# Reading a nanobody interface with a UPF0173 hydrolase

The target was the bacterial UPF0173 metal-dependent hydrolase A2287_00770, possibly a single domain of it: MTVEIKYLGHSAFLIIHNDHSILIDPFLVNSPISVNELNVQDILLTHAHGDHLGDSIEISKEKNATITAIFELANYCSSQGVNANGVNLGGKVPFSWGYAYWLPASHSSSTPEGNYGGSPASILLNIKGVSIYHAGDTGLHYDLKMIGEVYKPDIALLPIGSYYTMGINEAVIAAKWLGSSKVIPIHYNTFPIIQANPEEFKAKIESETKSNCIILKPGELYSV

The starting binder was a 121-residue nanobody: QVQLQESGGGLVQPGGSLRLSCAASGGTLEASRMSWVRQAPGEGREWVSSIIWYGGMTFYADSVKGRFTIARDNVKNTLYLLMDSLKSDDTAVYYCAKEVFLESIPIVKHWGQGTQVTVSS

Computed backbone of the complex, before any changes:
Amino acid sequence: MTVEIKYLGHSAFLIIHNDHSILIDPFLVNSPISVNELNVQDILLTHAHGDHLGDSIEISKEKNATITAIFELANYCSSQGVNANGVNLGGKVPFSWGYAYWLPASHSSSTPEGNYGGSPASILLNIKGVSIYHAGDTGLHYDLKMIGEVYKPDIALLPIGSYYTMGINEAVIAAKWLGSSKVIPIHYNTFPIIQANPEEFKAKIESETKSNCIILKPGELYSV
Amino acid sequence: QVQLQESGGGLVQPGGSLRLSCAASGGTLEASRMSWVRQAPGEGREWVSSIIWYGGMTFYADSVKGRFTIARDNVKNTLYLLMDSLKSDDTAVYYCAKEVFLESIPIVKHWGQGTQVTVSS
């Protein structure tokens, strides 16, 4: 059975293998996928900002899904009446489908109320031997090079919207350092201030790196 | 595609009370800041009150503090504005708005159609 990577828009993904479904940063505003259509056991959060925390509390309540996040964000979620597991950077976290790491990101993290959300993070997950790196929101930083050397992710999901995150040029450098065979652009064209041309990113990735760029529209998937 | 429908407006005497409702359909409000905004004839839009749908933290404009109460019902997916001690200056069309966050910045994504509140003796 294949691993399916379904883009839900902005930074949201549904990762599927057999009966395992993992949801990442489920901000589903204007997504073609509704909460009712989800069958999900795990929700993984990169950080606490509202466009990533998203619909996590509702989904966790409706689907009895467990949220895993950096400690302060996990505590925030628990205070809202849902099951949450707190983790921190650098440790291997086991799951029934494999494992994940929360790894550094160069950003900030606050809850919708403006409270400290813990360290912002990227997430490396391994499901059935396929490693997927969700960069979260980040600027370019040297831990991306270490992540490429140590963890060697197969697929990288990289923000290209600029202003709050890497733009295209920074994300091309990140892709070189990560060394993934496939790259998927995220966190762009969902708000006026983060506009980017994904075809420009694809052209640069394929001319300047060893990676292929897969551009997904919300609701589309890529099978590994 | 969230749709917002306000109701509960009407004519009321000074000192009276009204409850406005904003029913949401076609989507969730979980990732939102919900707001009431009003527009008097010939005036610009004036922010009235907001609630962060998570947690329920509320905010009020100085002109309505102590008189208006914003509230939510997660089960009915409905926003309320309870208006007490109404004044003629409160006469306006009242809109509900769904704001979503980019980082910590709320950005309006959807507006309702509005409901008329008229306060006159």
């Amino acid at each position: 059975m294949t691993v399916e990577i379904k883009y839900l828009g902005h930074s949201a993904f549904l990762i599927i293998h057999n009966d395992h479904s993992i949801l990442i940063d489920p901000f589903l505003v204007n997504s073609p996928i509704s909460v009712n259509e989800l069958n999900v056991q795990d929700i993984l959060l990169t950080h606490a900002h509202g466009d990533h925390l998203g619909d996590s509390i509702e989904i966790s309540k409706e689907k009895n899904a467990t949220i895993t996040a950096i400690f302060e964000l996990a505590n925030y979620c628990s205070s809202q009446g849902v099951n949450a597991n707190g983790v921190n950077l650098g440790g291997k976290v086991p799951f029934s489908w494999g494992y994940a790491y929360w790894l550094p990101a160069s950003h900030s993290s606050s809850t919708p109320e403006g409270n400290y959300g813990g360290s912002p993070a990227s997430i490396l997950l391994n499901i059935k031997g396929v490693s997927i790196y969700h960069a979260g929101d980040t600027g370019l930083h040297y831990d991306l090079k270490m992540i490429g050397e140590v963890y060697k992710p197969d697929i990288a999901l990289l923000p290209i919207g600029s202003y709050y995150t890497m733009g295209i040029n920074e994300a091309v450098i990140a892709a070189k350092w990560l060394g993934s065979s496939k790259v998927i652009p995220i966190h762009y064209n969902t708000f006026p201030i983060i506009q980017a041309n994904p075809e420009e990113f694809k052209a640069k990735i394929e001319s300047e790196t060893k990676s292929n760029c897969i551009i997904l529209k919300p609701g589309e998937l890529y099978s590994v | 595609q969230v749709q917002l429908q306000e109701s509960g407006g009407g004519l009321v005497q000074p000192g009276g009370s009204l409850r406005l409702s904003c029913a949401a359909s076609g989507g969730t409000l979980e990732a939102s800041r919900m707001s009431w905004v009003r527009q008097a004839p010939g005036e610009g839009r004036e922010w009235v009150s907001s609630i962060i749908w998570y947690g329920g933290m509320t905010f009020y404009a100085d002109s309505v503090k102590g008189r208006f109460t914003i509230a939510r019902d997660n089960v009915k997916n409905t926003l309320y504005l309870l208006m007490d001690s109404l004044k003629s200056d409160d006469t306006a069309v009242y809109y509900c708005a769904k704001e979503v966050f980019l980082e910590s910045i709320p950005i309006v994504k959807h507006w309702g159609q509005g409901t008329q509140v008229t306060v006159s003796s």

The site combined loops and helices. The binder's CDR3 reached a polar region around target H49, D51 and H107, and a hydrophobic surface including F27, V29, Y164 and F191. CDR1 met the target's helical E58, while CDR2 lay against its helical I57 and Q80 and loop residues P112 and E113.

Nothing was tested at the bench, so all structures and effects on binding are predictions. Numbering is sequential along each chain and follows no antibody scheme.

## Trial 1: E to S at position 30

With E to S at position 30, in CDR1, the binder was predicted to associate more readily than the starting design. The glutamate had rested against target E58. Serine kept that contact and hydrogen-bonded to target D55 and E58. A small, neutral donor probably suited this acidic patch better than another negative charge. The mutation was kept.

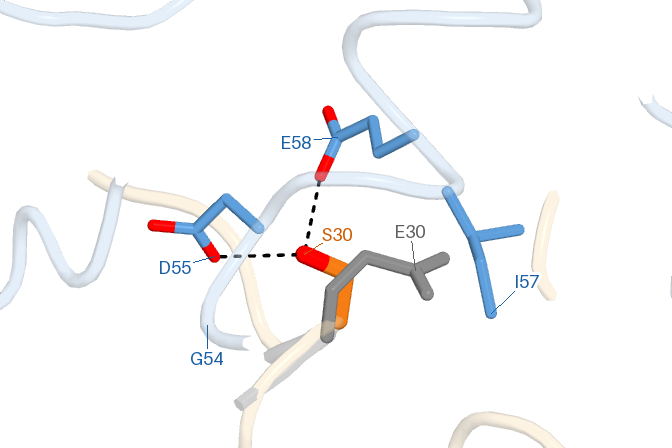
E to S at position 30, with the old side chain gray, the new one orange, and target G54, D55, I57 and E58 blue. These views use one predicted model apiece and draw its polar contacts as dashes; the discussion ignores those that don't recur across predictions.

## Trial 2: S to N at position 30

There was reason to expect that S to N at position 30 made binding neither stronger nor weaker. Asparagine retained the hydrogen bond to target E58 but lost the one to D55, suggesting that the latter was dispensable. Serine stayed.

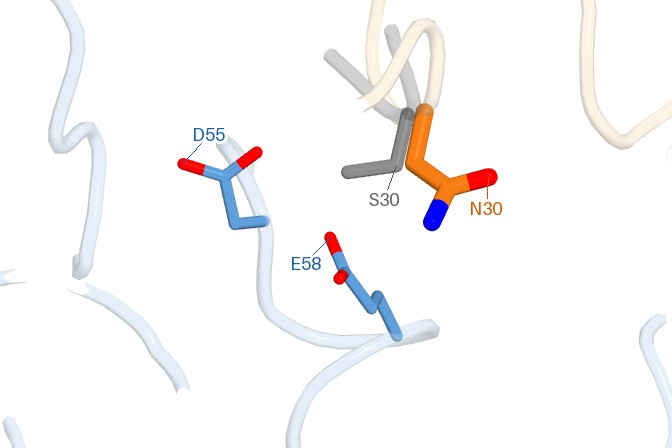
S to N at position 30, beside target D55 and E58.

## Trial 3: E to S at position 103

After E to S at position 103, in CDR3, the modelled interaction lost much strength against the best design so far. Glutamate had hydrogen-bonded to target H49 and H107 and leaned on Y164. The variant could not be placed reliably, but serine was plausibly too short to reach the histidines. Glutamate stayed.

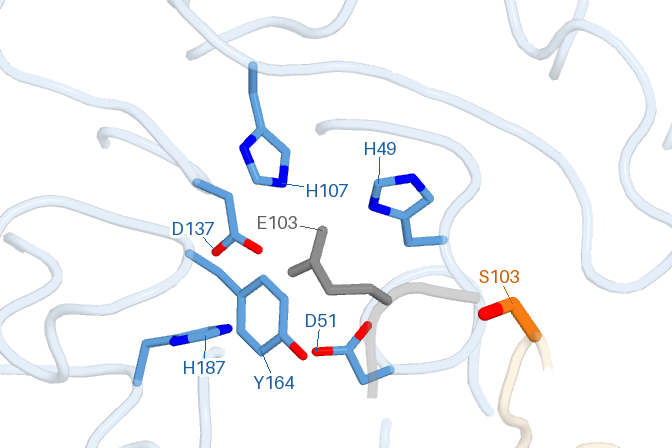
E to S at position 103, laid onto the earlier design's pose, with target H49, D51, H107, D137, Y164 and H187.

## Trial 4: F to K at position 101

Predicted affinity fell sharply following F to K at position 101. This CDR3 ring had lain against target G50 and P112, which offered a charged side chain little to pair with. That mismatch remained an inference, since the variant's binding geometry was uncertain. The mutation was dropped.

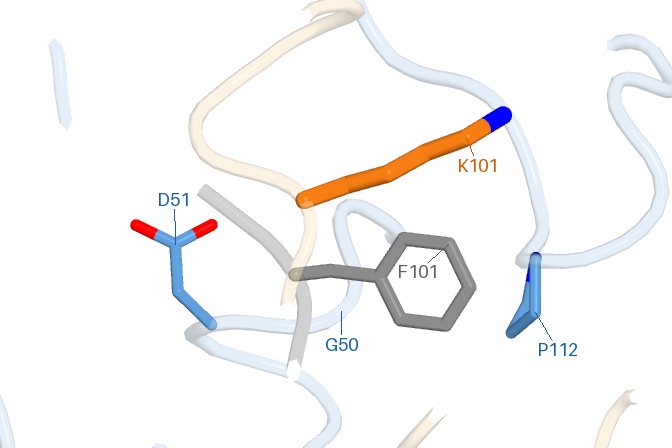
F to K at position 101, near target G50, D51 and P112.

## Trial 5: V to I at position 100

In silico, V to I at position 100 left affinity about unchanged. Both side chains touched target F27, V29 and F191, although binder K109 lost its contact with target V29. The hydrophobic patch apparently accepted an extra carbon from CDR3 without rewarding it. Valine stayed.

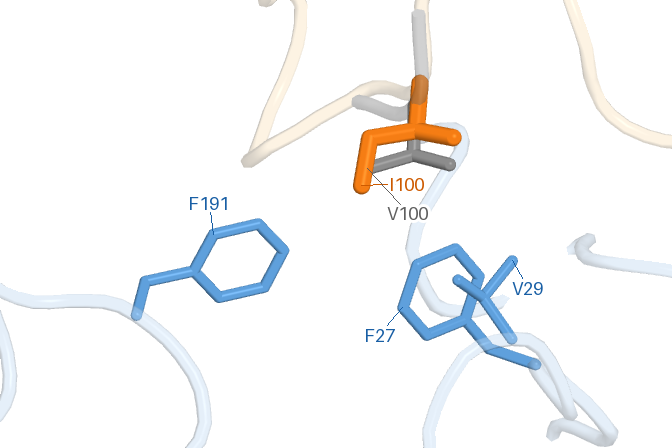
V to I at position 100, with target F27, V29 and F191.

## Trial 6: G to S at position 55

The variant with G to S at position 55, in CDR2, was predicted to associate more readily than the best design so far. Glycine had only grazed target Q80 and E113, whereas serine hydrogen-bonded to E113. Elsewhere, the backbone of binder A31 bonded to target D55, and binder Y54 to target Y76, so the benefit may have been partly indirect. The mutation was carried forward.

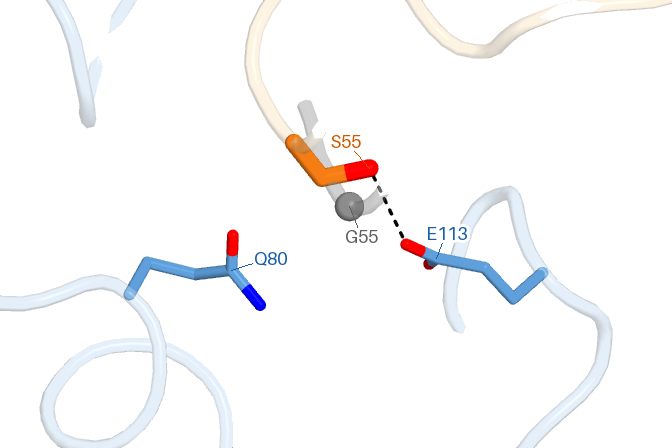
G to S at position 55, with target Q80 and E113.

## Trial 7: F to I at position 101

F to I at position 101 was expected to make binding far weaker, and no dependable complex emerged. Since isoleucine, like lysine, fared badly, hydrophobicity alone seemed insufficient: target G50 and P112 probably favored a flat ring. Phenylalanine stayed.

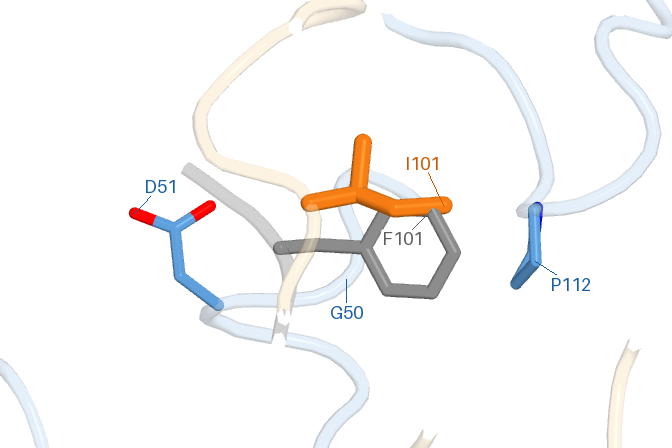
F to I at position 101, near target G50, D51 and P112.

## Trial 8: E to K at position 103

With E to K at position 103, the computed interaction was far weaker than that of the best design so far. Glutamate had sat close to the acidic target residues D51 and D137, so a positive charge might have looked attractive. The variant's placement was unresolved, but together with the serine result, this suggested that glutamate's bonds to the histidines outweighed any repulsion. The mutation was discarded.

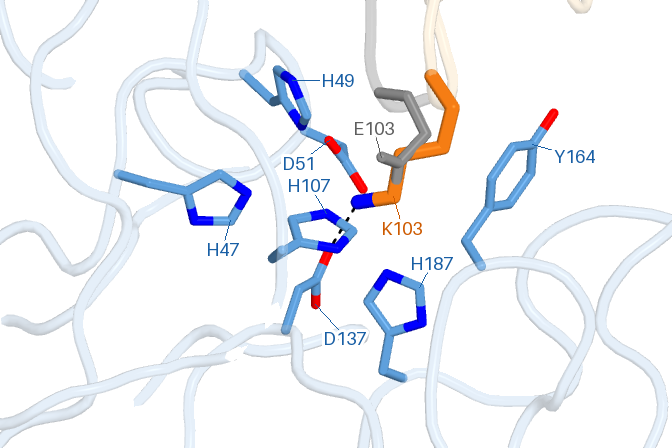
E to K at position 103, among target H47, H49, D51, H107, D137, Y164 and H187.

## Trial 9: Y to S at position 54 and K to D at position 109

Following Y to S at position 54 and K to D at position 109, predicted affinity increased. In CDR2, tyrosine had touched target I57, Y76, Q80 and P112 and hydrogen-bonded to Y76. Serine kept the I57 contact and bonded to Q80, as did the backbone of binder S55. In CDR3, position 109 only brushed the target before and after, and binder E103 lost a backbone bond to target G50.

The contacts pointed toward position 54, but neither mutation was tested alone, so neither could take the credit. Both were kept.

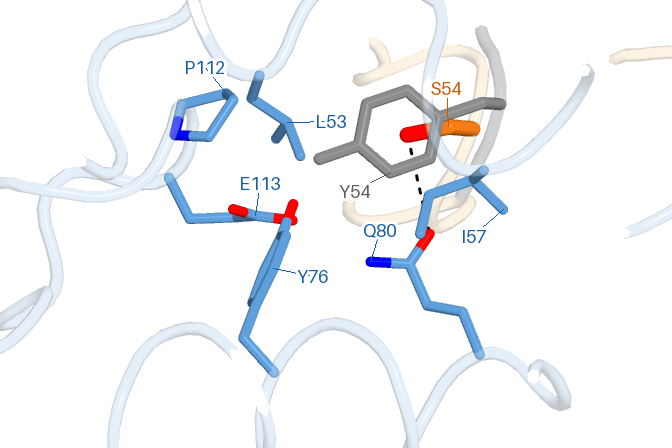
Y to S at position 54, with target L53, I57, Y76, Q80, P112 and E113.

## Trial 10: F to L at position 101 and L to Y at position 102

In silico, F to L at position 101 with L to Y at position 102 lowered affinity greatly. Binder L101 still touched target P112 and formed a backbone bond with D51, but lost G50. Binder Y102 kept leucine's contacts with target Y164 and F191 and added H10, D51, H187 and I194.

Broader contact thus did not guarantee a better design. Losing the ring at 101 fitted the earlier results, though crowding at 102 could also have contributed. Neither mutation was kept.

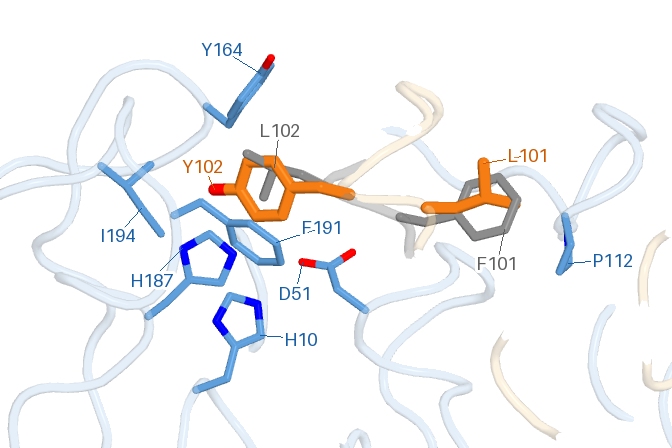
F to L at position 101 and L to Y at position 102, with target H10, D51, P112, Y164, H187, F191 and I194.

## Trial 11: M to Y at position 57

With M to Y at position 57, in CDR2, the binder was predicted to associate about as readily as the best design so far. Either side chain rested on target E113, and the ring found no new partner. Methionine stayed.

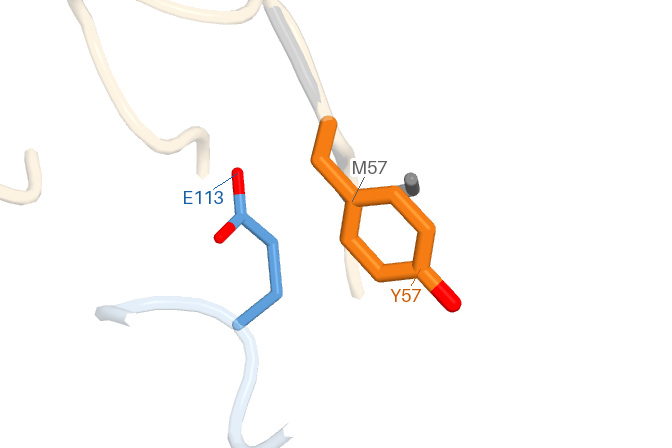
M to Y at position 57, beside target E113.

## Trial 12: S to N at position 55

There was reason to expect weaker binding from S to N at position 55. Asparagine still bonded to target E113 and touched Q80, but the backbone bond to Q80 disappeared, and binder I52 lost contact with target E113. The larger side chain may have displaced CDR2. Serine stayed.

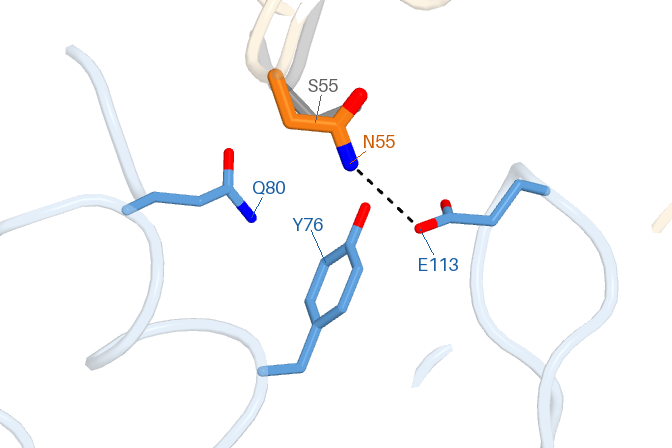
S to N at position 55, with target Y76, Q80 and E113.

## Trial 13: S to R at position 30 and I to V at position 52

After S to R at position 30 and I to V at position 52, the modelled interaction lost strength. Arginine formed salt bridges with target D55 and E62, and valine preserved isoleucine's contacts with target P112 and E113. However, serine's hydrogen bonds vanished, along with those from binder T28, A31 and S54 to target E58, D55 and Q80, respectively. This trial alone could not apportion the loss, and both mutations were dropped.

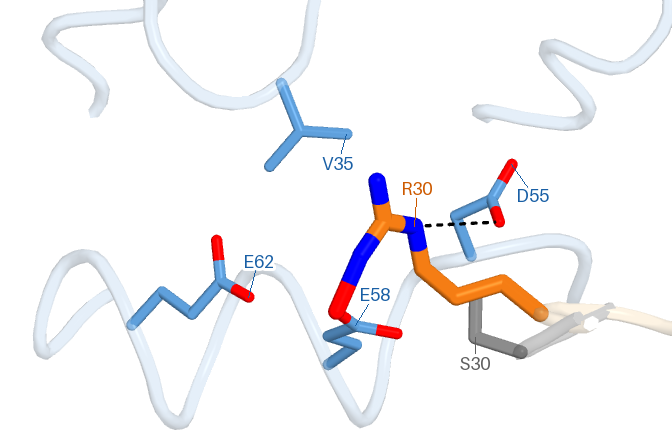
S to R at position 30, with target V35, D55, E58 and E62.

## Trial 14: S to F at position 30 and I to L at position 107

Predicted affinity decreased following S to F at position 30 and I to L at position 107. Phenylalanine touched target E58 but could not replace serine's hydrogen bonds, and binder A31 and S55 lost their backbone bonds to the target. In CDR3, leucine met target F191 as isoleucine had. Position 30 seemed the likelier cause, though it was not isolated. Neither mutation was kept.

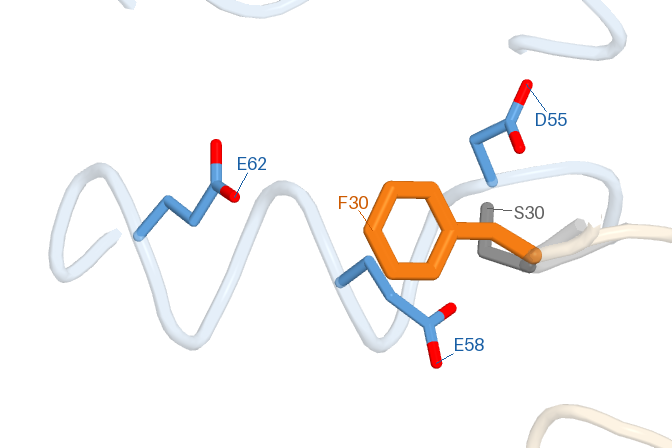
S to F at position 30, with target D55, E58 and E62.

## Trial 15: S to R at position 30

In silico, S to R at position 30 lowered affinity on its own. Arginine made a salt bridge with target D55, but serine's hydrogen bonds and those of binder T28 and A31 were again lost. Complementary charge apparently could not compensate for a long side chain unsettling CDR1. Serine stayed.

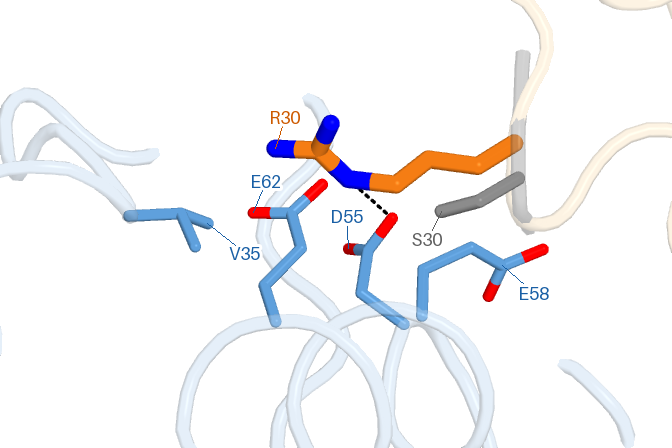
S to R at position 30, near target V35, D55, E58 and E62.

## The final design and what this target wants

The best design overall came from trial 9. It carried S30, S54, S55 and D109, had a confidently modelled interface, and was predicted to bind far better than the start.

Its sequence was: QVQLQESGGGLVQPGGSLRLSCAASGGTLSASRMSWVRQAPGEGREWVSSIIWSSGMTFYADSVKGRFTIARDNVKNTLYLLMDSLKSDDTAVYYCAKEVFLESIPIVDHWGQGTQVTVSS

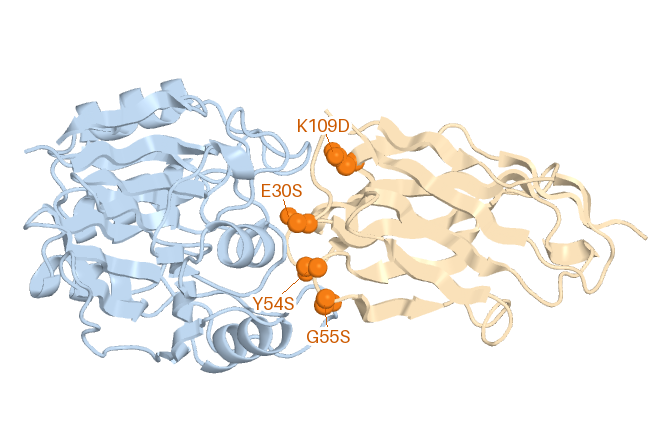
The whole final complex, with the target pale blue, the binder pale orange, and side chains that differ from the start as orange spheres.

The predictions favored a binder anchored by CDR3, with an aromatic ring at 101 against target G50 and P112, and glutamate at 103 reaching target H49 and H107. Aliphatic residues at binder positions 100, 102 and 107 covered the neighboring hydrophobic surface. Valine or isoleucine served at 100, as did methionine or tyrosine at 57.

Around that anchor, they favored small, neutral, polar side chains: serine or asparagine at 30 facing the target's acidic helix, and serine at 55 between target Q80 and E113. Binder S54 and D109 were supported only as a pair. The predictions argued against replacing binder F101 or E103, enlarging S55, or placing a long or charged residue at 30, even one that offered a salt bridge.